# Binder variants against gamma-glutamylcyclotransferase

The target is gamma-glutamylcyclotransferase from Hyphomicrobiales.

Target sequence: MNYFAYANLMDIDLIHGVAPSAKALSIACLRDYELSFGTTTDGAYNGARLAPVKGAETWGVHYELSESDMAAMDRSAGTDKGHWAHKSIVLHTAAGEVVASTTYDMPNPSAPAGAPAHYVEPLLKGARANKLPPAYIAKLETLLKGA

Starting binder sequence: SMSEGEIEEYFRRIKEFIRETVLKVREARERNGLEPDTDEQVQEHTDLIAERAREYVESNQFKDGKILISLEELQRKVRYIVTFHLKHPGL

In silico complex, binder last:
């Protein structure tokens, strides 16, 4: 199964804590979305989401993982409670390929939020280790300064 | 290559370390006024994390009858994972 990580799970150590079968295939770009933070519909969590912004880019890691590990990911995402939901997406890989894939997004955020402090380390660690574009890493550093 | 006994001792030691780490997180939560895990929850977390660690090793760190990741390096990885995921549920 394919999964696009744009937040905490760009950190290979963290994704292996939930999905030990996860294997990074490539870095990729999701066009027309900007990494943002919001509050879940029920107010339980502040977390990462995708804001639709024409011309924006969200970079991340495209993973392959087992069906059973995807089920474990769904439990962490609280999909049964509507915290995060599956989102069908189109990715542009660093090699220039166009690939259909899936990610998680917050379906009905109840409020905008600042980045929770616990996102800072894994987001930057994951972005740097996977060698995301330097301009994008600089945007992440600016975004996360308010955390 | 490693004997069956050596492999099982490696995973026994990792599980013991996982339990110790889960207990440290419980203690930290109690110090900060948060509800600590029950003994049953400690056991449940320990068993699940140990199962995932074994799956990781068998899928990624096992070749020609040998575990490729040292016990110390796996302990470091597990400490980071346990500390993060038990403190920060959600995505």
């Amino acid at each position: 199964m394919n999964y696009f990580a744009y937040a905490n799970l760009m950190d290979i150590d963290l994704i292996h804590g939930v999905a030990p079968s996860a294997k990074a295939l490539s870095i990729a770009c999701l066009r027309d979305y900007e990494l943002s933070f919001g509050t879940t519909t029920d107010g339980a969590y502040n977390g990462a989401r995708l804001a639709p912004v024409k011309g924006a880019e969200t970079w991340g890691v495209h993973y392959e993982l087992s069906e059973s590990d995807m089920a474990a990911m769904d439990r962490s995402a609280g999909t049964d409670k509507g915290h995060w939901a599956h989102k069908s997406i189109v990715l542009h890989t660093a090699a220039g390929e166009v690939v259909a894939s899936t990610t998680y997004d917050m379906p009905n955020p109840s409020a905008p939020a600042g980045a929770p402090a616990h996102y800072v380390e894994p987001l930057l660690k994951g972005a740097r280790a996977n060698k995301l574009p330097p301009a994008y890493i600089a945007k992440l550093e600016t975004l996360l300064k308010g955390a | 290559s490693m004997s069956e006994g050596e492999i099982e001792e490696y995973f026994r030691r990792i599980k013991e370390f996982i339990r110790e780490t889960v207990l440290k997180v419980r203690e930290a939560r109690e110090r900060n006024g948060l509800e600590p895990d029950t003994d049953e929850q400690v056991q449940e977390h320990t068993d699940l994390i140990a199962e995932r660690a074994r799956e990781y090793v068998e899928s990624n760190q096992f070749k020609d009858g040998k575990i490729l990741i040292s016990l110390e390096e796996l302990q470091r990885k597990v400490r980071y994972i346990v500390t993060f995921h038990l403190k920060h549920p959600g995505l």

All structures and outcomes here are computed predictions rather than measurements, and real binding may differ.

## Design 1

Can the binder take the edit glutamate 55 to arginine without losing predicted binding?

Yes, binding is expected to improve greatly. On the binder's second helix, Glu55 rests against target Pro20. Arg55 keeps that contact and adds a salt bridge to target Asp69, so the gain probably comes from offering this acidic residue a positive partner. This design becomes the incumbent, the best so far, on which further edits build.

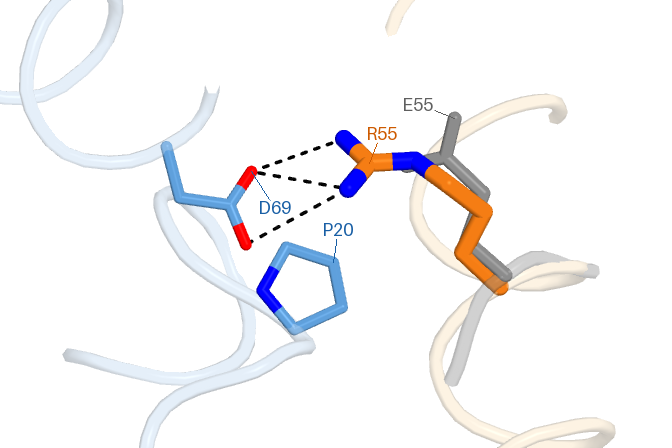
Glutamate 55 to arginine beside target Pro20 and Asp69, with the old side chain gray, the new one orange and target residues blue. Here and below, any dashes link polar atoms that lie close in one sampled model; the text goes by what most predictions agree on, which may be fewer bonds.

## Design 2

Is histidine 85 to methionine an upgrade?

No, it is a predicted downgrade. His85, on the binder's third helix, touches target Leu14 and Val18 and hydrogen-bonds to the Leu14 backbone. Methionine lies against target Gly17 and Val18, but its side chain cannot donate a hydrogen bond, which likely explains the loss. The incumbent keeps His85.

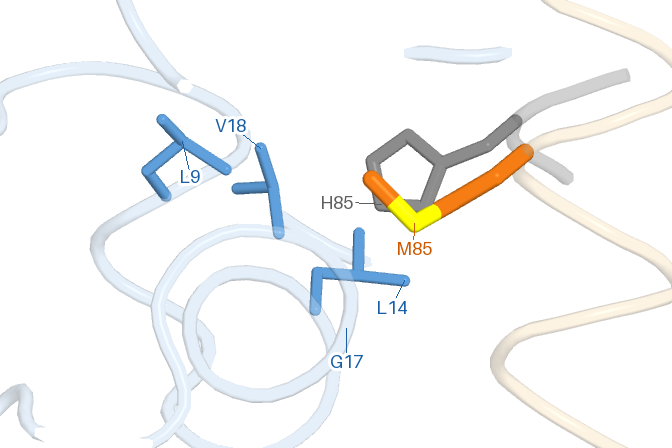
Histidine 85 to methionine near target Leu14, Gly17 and Val18.

## Design 3

Is asparagine 60 to serine, together with tyrosine 80 to histidine, an upgrade over the incumbent?

No, predicted binding falls sharply. On the binder's second helix, Asn60 hydrogen-bonds to the backbone of target Pro20, whereas serine finds no lasting contact. On the third, Tyr80 hydrogen-bonds to target Asp11 and covers Asp11, Asp13 and Leu14, whereas histidine only grazes Leu14.

The binder also shifts, approaching target Arg75 while its own Arg52 lets go of target Gly17, Val18 and Pro20. The shorter side chains may fail to reach their partners, but neither edit can be blamed alone. Both are dropped.

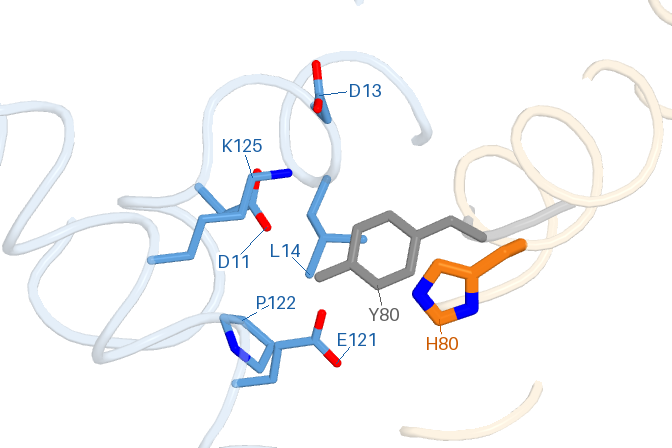
Tyrosine 80 to histidine near target Asp11, Asp13 and Leu14.

## Design 4

Would the binder be expected to bind better or worse after changing tyrosine 56 to phenylalanine?

Neither, as predicted binding is similar. Both rings sit against target His16 from the binder's second helix, suggesting that the hydroxyl adds little. The incumbent retains Tyr56.

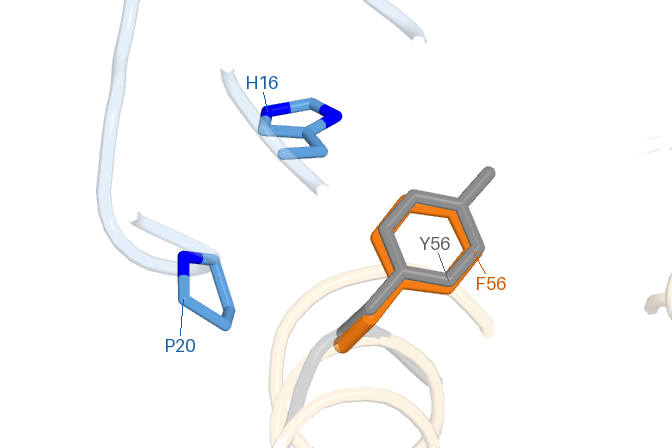
Tyrosine 56 to phenylalanine beside target His16 and Pro20.

## Design 5

True or false: asparagine 60 to histidine strengthens predicted binding?

True, modelled binding improves. Binder His60 preserves asparagine's hydrogen bond to the backbone of target Pro20 and adds one to the backbone of Ala22. It also leans on target His16 and hydrogen-bonds to it. A polar ring plausibly suits this spot by supplying both hydrogen bonds and a flat packing surface. His60 joins Arg55 in the new incumbent.

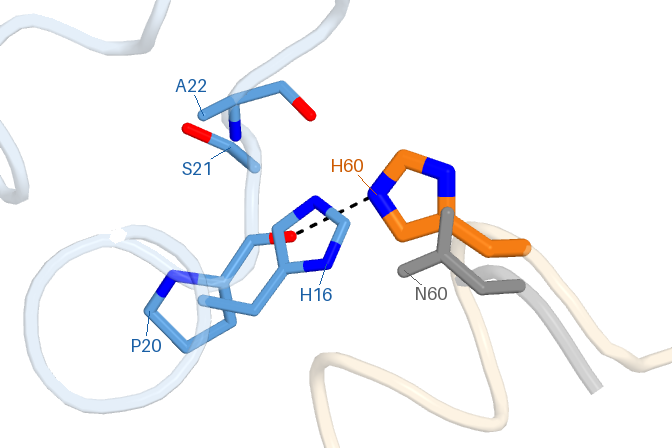
Asparagine 60 to histidine with target His16, Pro20, Ser21 and Ala22.

## Design 6

With lysine 77 to isoleucine and tyrosine 80 to phenylalanine, in which direction, if any, does predicted binding move?

Steeply downward. In the incumbent's third helix, Lys77 forms a salt bridge with target Asp13, and Tyr80 hydrogen-bonds to target Asp11. Neither hydrophobic replacement can offer those interactions, which may leave the acidic patch poorly matched. However, the variant cannot be placed reliably on the target, so its contacts are unknown, as is each edit's share of the loss. The incumbent stands.

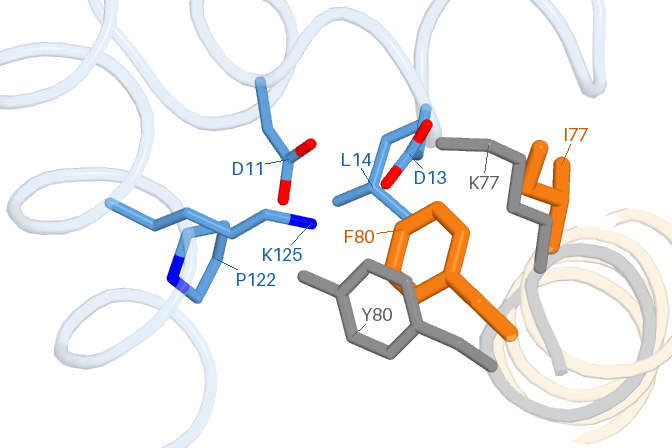
Lysine 77 to isoleucine and tyrosine 80 to phenylalanine, overlaid on the earlier design's pose near target Asp11, Asp13 and Leu14.

## Design 7

Can phenylalanine 84 to isoleucine and histidine 85 to phenylalanine go in without a cost to predicted binding?

No, binding is expected to drop heavily. From the binder's third helix, Phe84 spans target Asn8, Leu14, His118 and Pro122, while isoleucine reaches only Leu14. Binder Phe85 still touches target Leu14 and Val18 but lacks histidine's backbone hydrogen bond. Binder Arg52 and His60 also lose their hydrogen bonds to target Gly17 and His16, respectively. Either edit could contribute, and neither is kept.

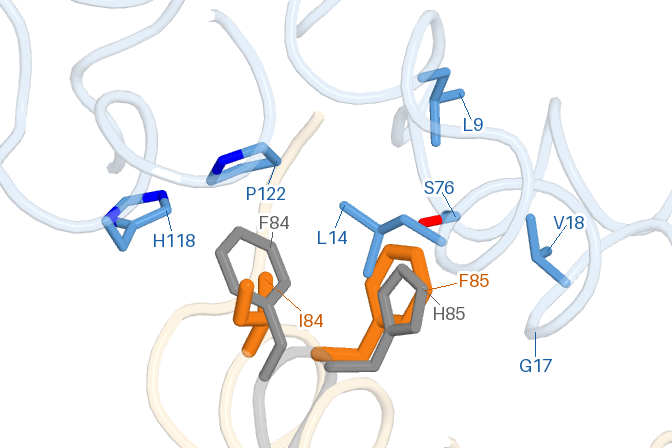
Phenylalanine 84 to isoleucine and histidine 85 to phenylalanine among target Leu14, Val18, His118 and Pro122.

## Design 8

Is arginine 55 to methionine, paired with lysine 77 to threonine, an upgrade?

No, it is a large predicted downgrade. Binder Met55 still meets target Pro20, and Thr77 still meets target Asp13, but the salt bridges to target Asp69 and Asp13 vanish. So does the hydrogen bond from binder His60 to target His16. Packing apparently cannot replace charge pairing, although the cost cannot be divided between the edits. Both are discarded.

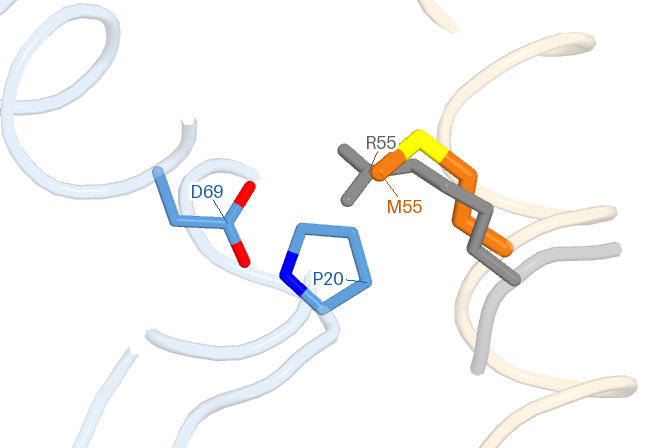
Arginine 55 to methionine beside target Pro20 and Asp69.

## Design 9

Is histidine 85 to phenylalanine alone an upgrade over the incumbent?

No, it is computed to be a downgrade. The new ring keeps contact with target Leu14 but gives up Val18 and the hydrogen bond to the Leu14 backbone. Methionine loses the same bond, which suggests that histidine's polar nitrogen matters more than bulk or aromaticity. Binder His85 stays.

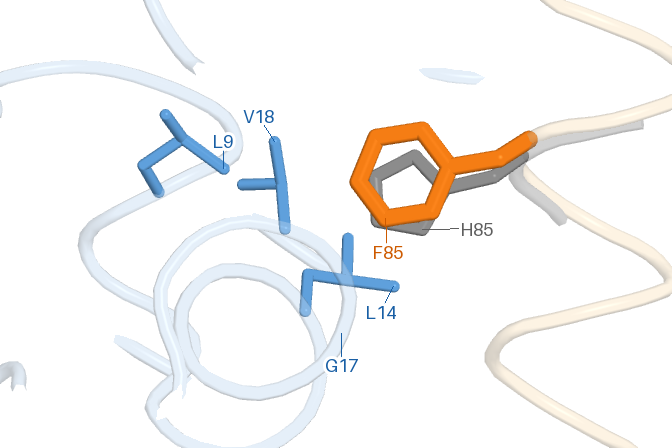
Histidine 85 to phenylalanine near target Leu14, Gly17 and Val18.

## Design 10

Would predicted binding be better or worse after glycine 90 to glutamate and leucine 91 to alanine?

Worse, apparently. In the binder's terminal loop, Leu91 nestles against target Ala77, Trp84 and Tyr104, and its backbone hydrogen-bonds to target Tyr119. Alanine loses all of this and merely brushes target Asn8. Binder Glu90 rests on target Tyr45, where glycine only skims target Ser76 and Trp84.

Binder His60 also parts from target His16, and binder Phe84 from target Asn8. Losing the leucine anchor is a plausible cause, though the pair does not isolate it. The incumbent is unchanged.

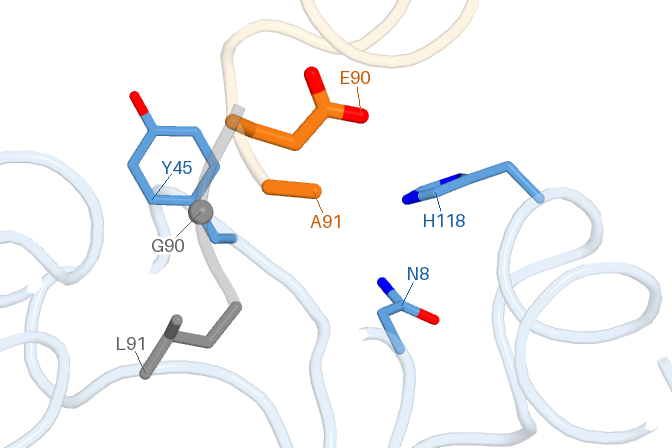
Glycine 90 to glutamate and leucine 91 to alanine near target Asn8, Tyr45 and His118, with the old binder overlaid on the new pose.

## Design 11

True or false: leucine 91 to glutamine strengthens predicted binding?

False, modelled binding weakens. Glutamine retains leucine's contacts with target Ala77, Trp84, Tyr104 and Tyr119, and even adds a backbone-to-backbone hydrogen bond with target Ala48. The contacts therefore do not explain the decline. One possibility is the cost of stripping water from an amide among largely hydrophobic neighbors. Binder Leu91 remains.

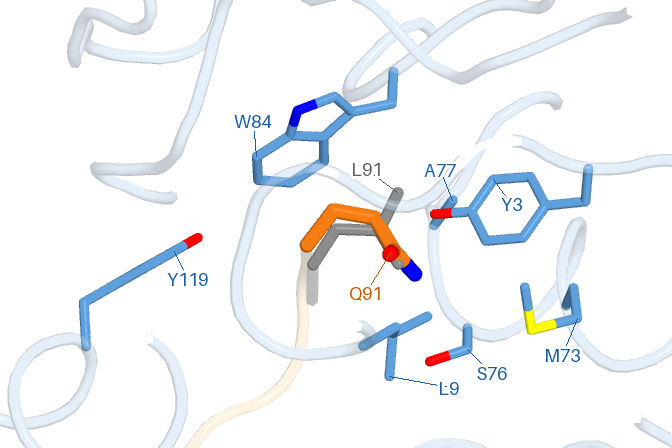
Leucine 91 to glutamine near target Ala77, Trp84 and Tyr119.

## Design 12

For phenylalanine 84 to isoleucine alone, what is the direction of any change in predicted binding?

Downward, by a wide margin. Isoleucine holds on to target Leu14 and Pro122 but misses Asn8 and His118, and neighboring binder His85 loses target Val18. A short, branched side chain seems unable to span the surface that the ring covers. This edit could thus account for much of the loss in design 7. It is not adopted.

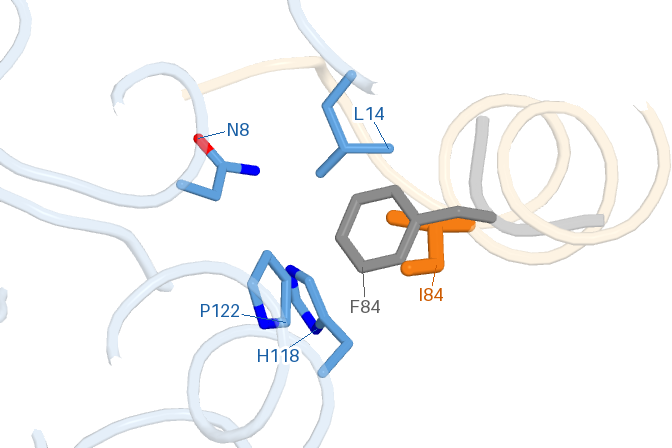
Phenylalanine 84 to isoleucine among target Asn8, Leu14, His118 and Pro122.

## Design 13

Can the binder take leucine 91 to histidine without losing predicted binding?

No, binding is expected to drop. Histidine keeps the contacts with target Ala77, Trp84, Tyr104 and Tyr119 and adds Leu9, so again no missing contact explains the result. As with glutamine, a polar side chain may suit these surroundings less well than leucine, which the incumbent keeps.

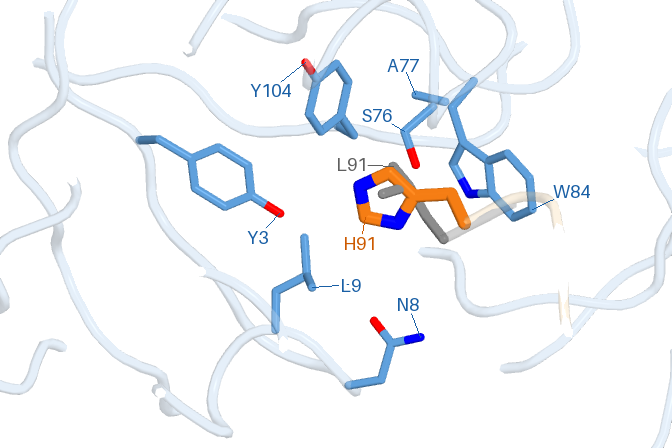
Leucine 91 to histidine near target Leu9, Ala77, Trp84 and Tyr104.

## Design 14

Is isoleucine 49 to tyrosine, combined with phenylalanine 84 to tyrosine, an upgrade?

Yes, a predicted upgrade. On the binder's second helix, Ile49 has no consistent target contact, and tyrosine only brushes target Gly17. Binder Tyr84 maintains ring packing against target Leu14, His118 and Pro122, while gaining hydrogen bonds to Asn8 and to both the side chain and backbone of His118. These contacts point toward Tyr84 as the main contributor, but neither edit is tested alone. Both enter the new incumbent.

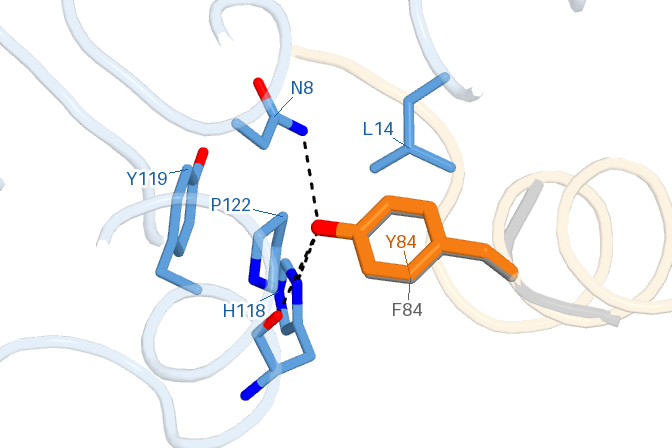
Phenylalanine 84 to tyrosine among target Asn8, Leu14, His118 and Pro122.

## Design 15

Is lysine 77 to arginine an upgrade over the incumbent?

No, it is predicted to be a sideways move. Arginine preserves the salt bridge to target Asp13 but lacks the hydrogen bond that lysine now makes to target His16. Positive charge appears to matter more than the group carrying it. Binder Lys77 stays.

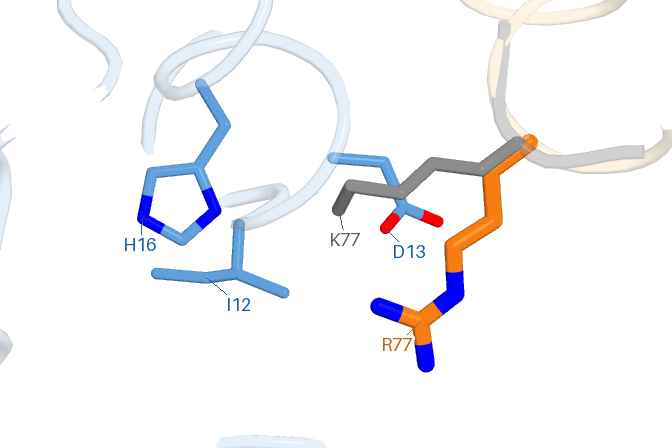
Lysine 77 to arginine beside target Ile12, Asp13 and His16.

## Design 16

Would the binder be expected to bind better or worse after lysine 77 to tyrosine and histidine 85 to valine?

Much worse, according to the prediction. Binder Tyr77 touches target Asp13 and hydrogen-bonds to the backbones of Asp13 and Gly17, but forfeits the salt bridge and the bond to target His16. Binder Val85 scarcely reaches target Val18 and loses Leu14 and Gly17 altogether.

Binder Arg52 also releases target Gly17 and Pro20, and binder His60 loses its bond to target Ala22. The missing charge and missing histidine may both contribute. Neither edit is carried forward.

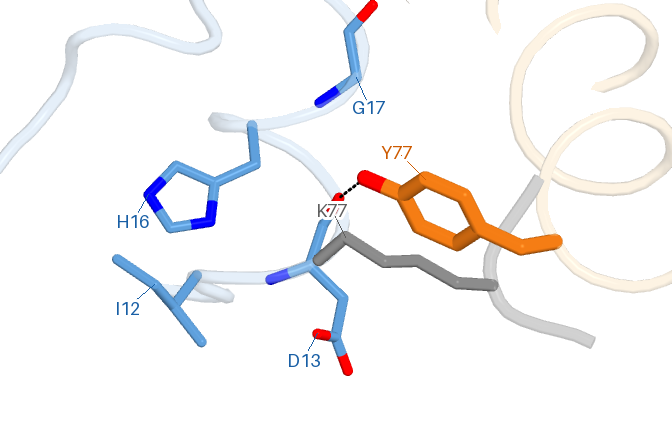
Lysine 77 to tyrosine near target Asp13, His16 and Gly17.

## The overall best and what the target favors

Design 14 ranks highest, with predicted binding far better than the start. It carries isoleucine 49 to tyrosine, glutamate 55 to arginine, asparagine 60 to histidine and phenylalanine 84 to tyrosine.

Final binder sequence: SMSEGEIEEYFRRIKEFIRETVLKVREARERNGLEPDTDEQVQEHTDLYAERARRYVESHQFKDGKILISLEELQRKVRYIVTYHLKHPGL

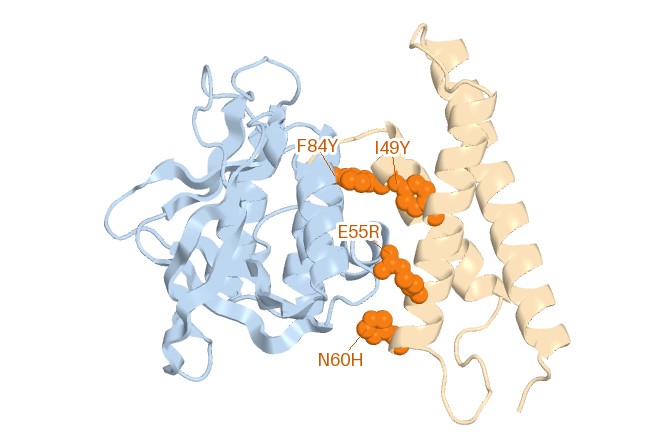
The whole final complex, with the target pale blue, the binder pale orange and side chains that differ from the start as orange spheres.

The predictions favor positive charges facing the target's aspartates: arginine at binder position 55 for Asp69, and lysine or arginine at 77 for Asp13. They also favor rings that both pack and hydrogen-bond. Binder His60 serves target His16, Pro20 and Ala22, and binder His85 serves the target's Leu14 backbone. Binder Tyr80 at target Asp11 and binder Tyr84 at target Asn8 and His118 fit this pattern, though support for their hydroxyls comes only from paired edits.

Binder position 91 does best with hydrophobic leucine, while 56 accepts tyrosine or phenylalanine. Binder Arg52, Ile81, His88 and Pro89 complete the interface, with alternatives untested. The predictions argue against isoleucine at 84, nonpolar replacements at 85, polar replacements at 91, and combinations that deprive the target's aspartates of their charged or hydrogen-bonding partners.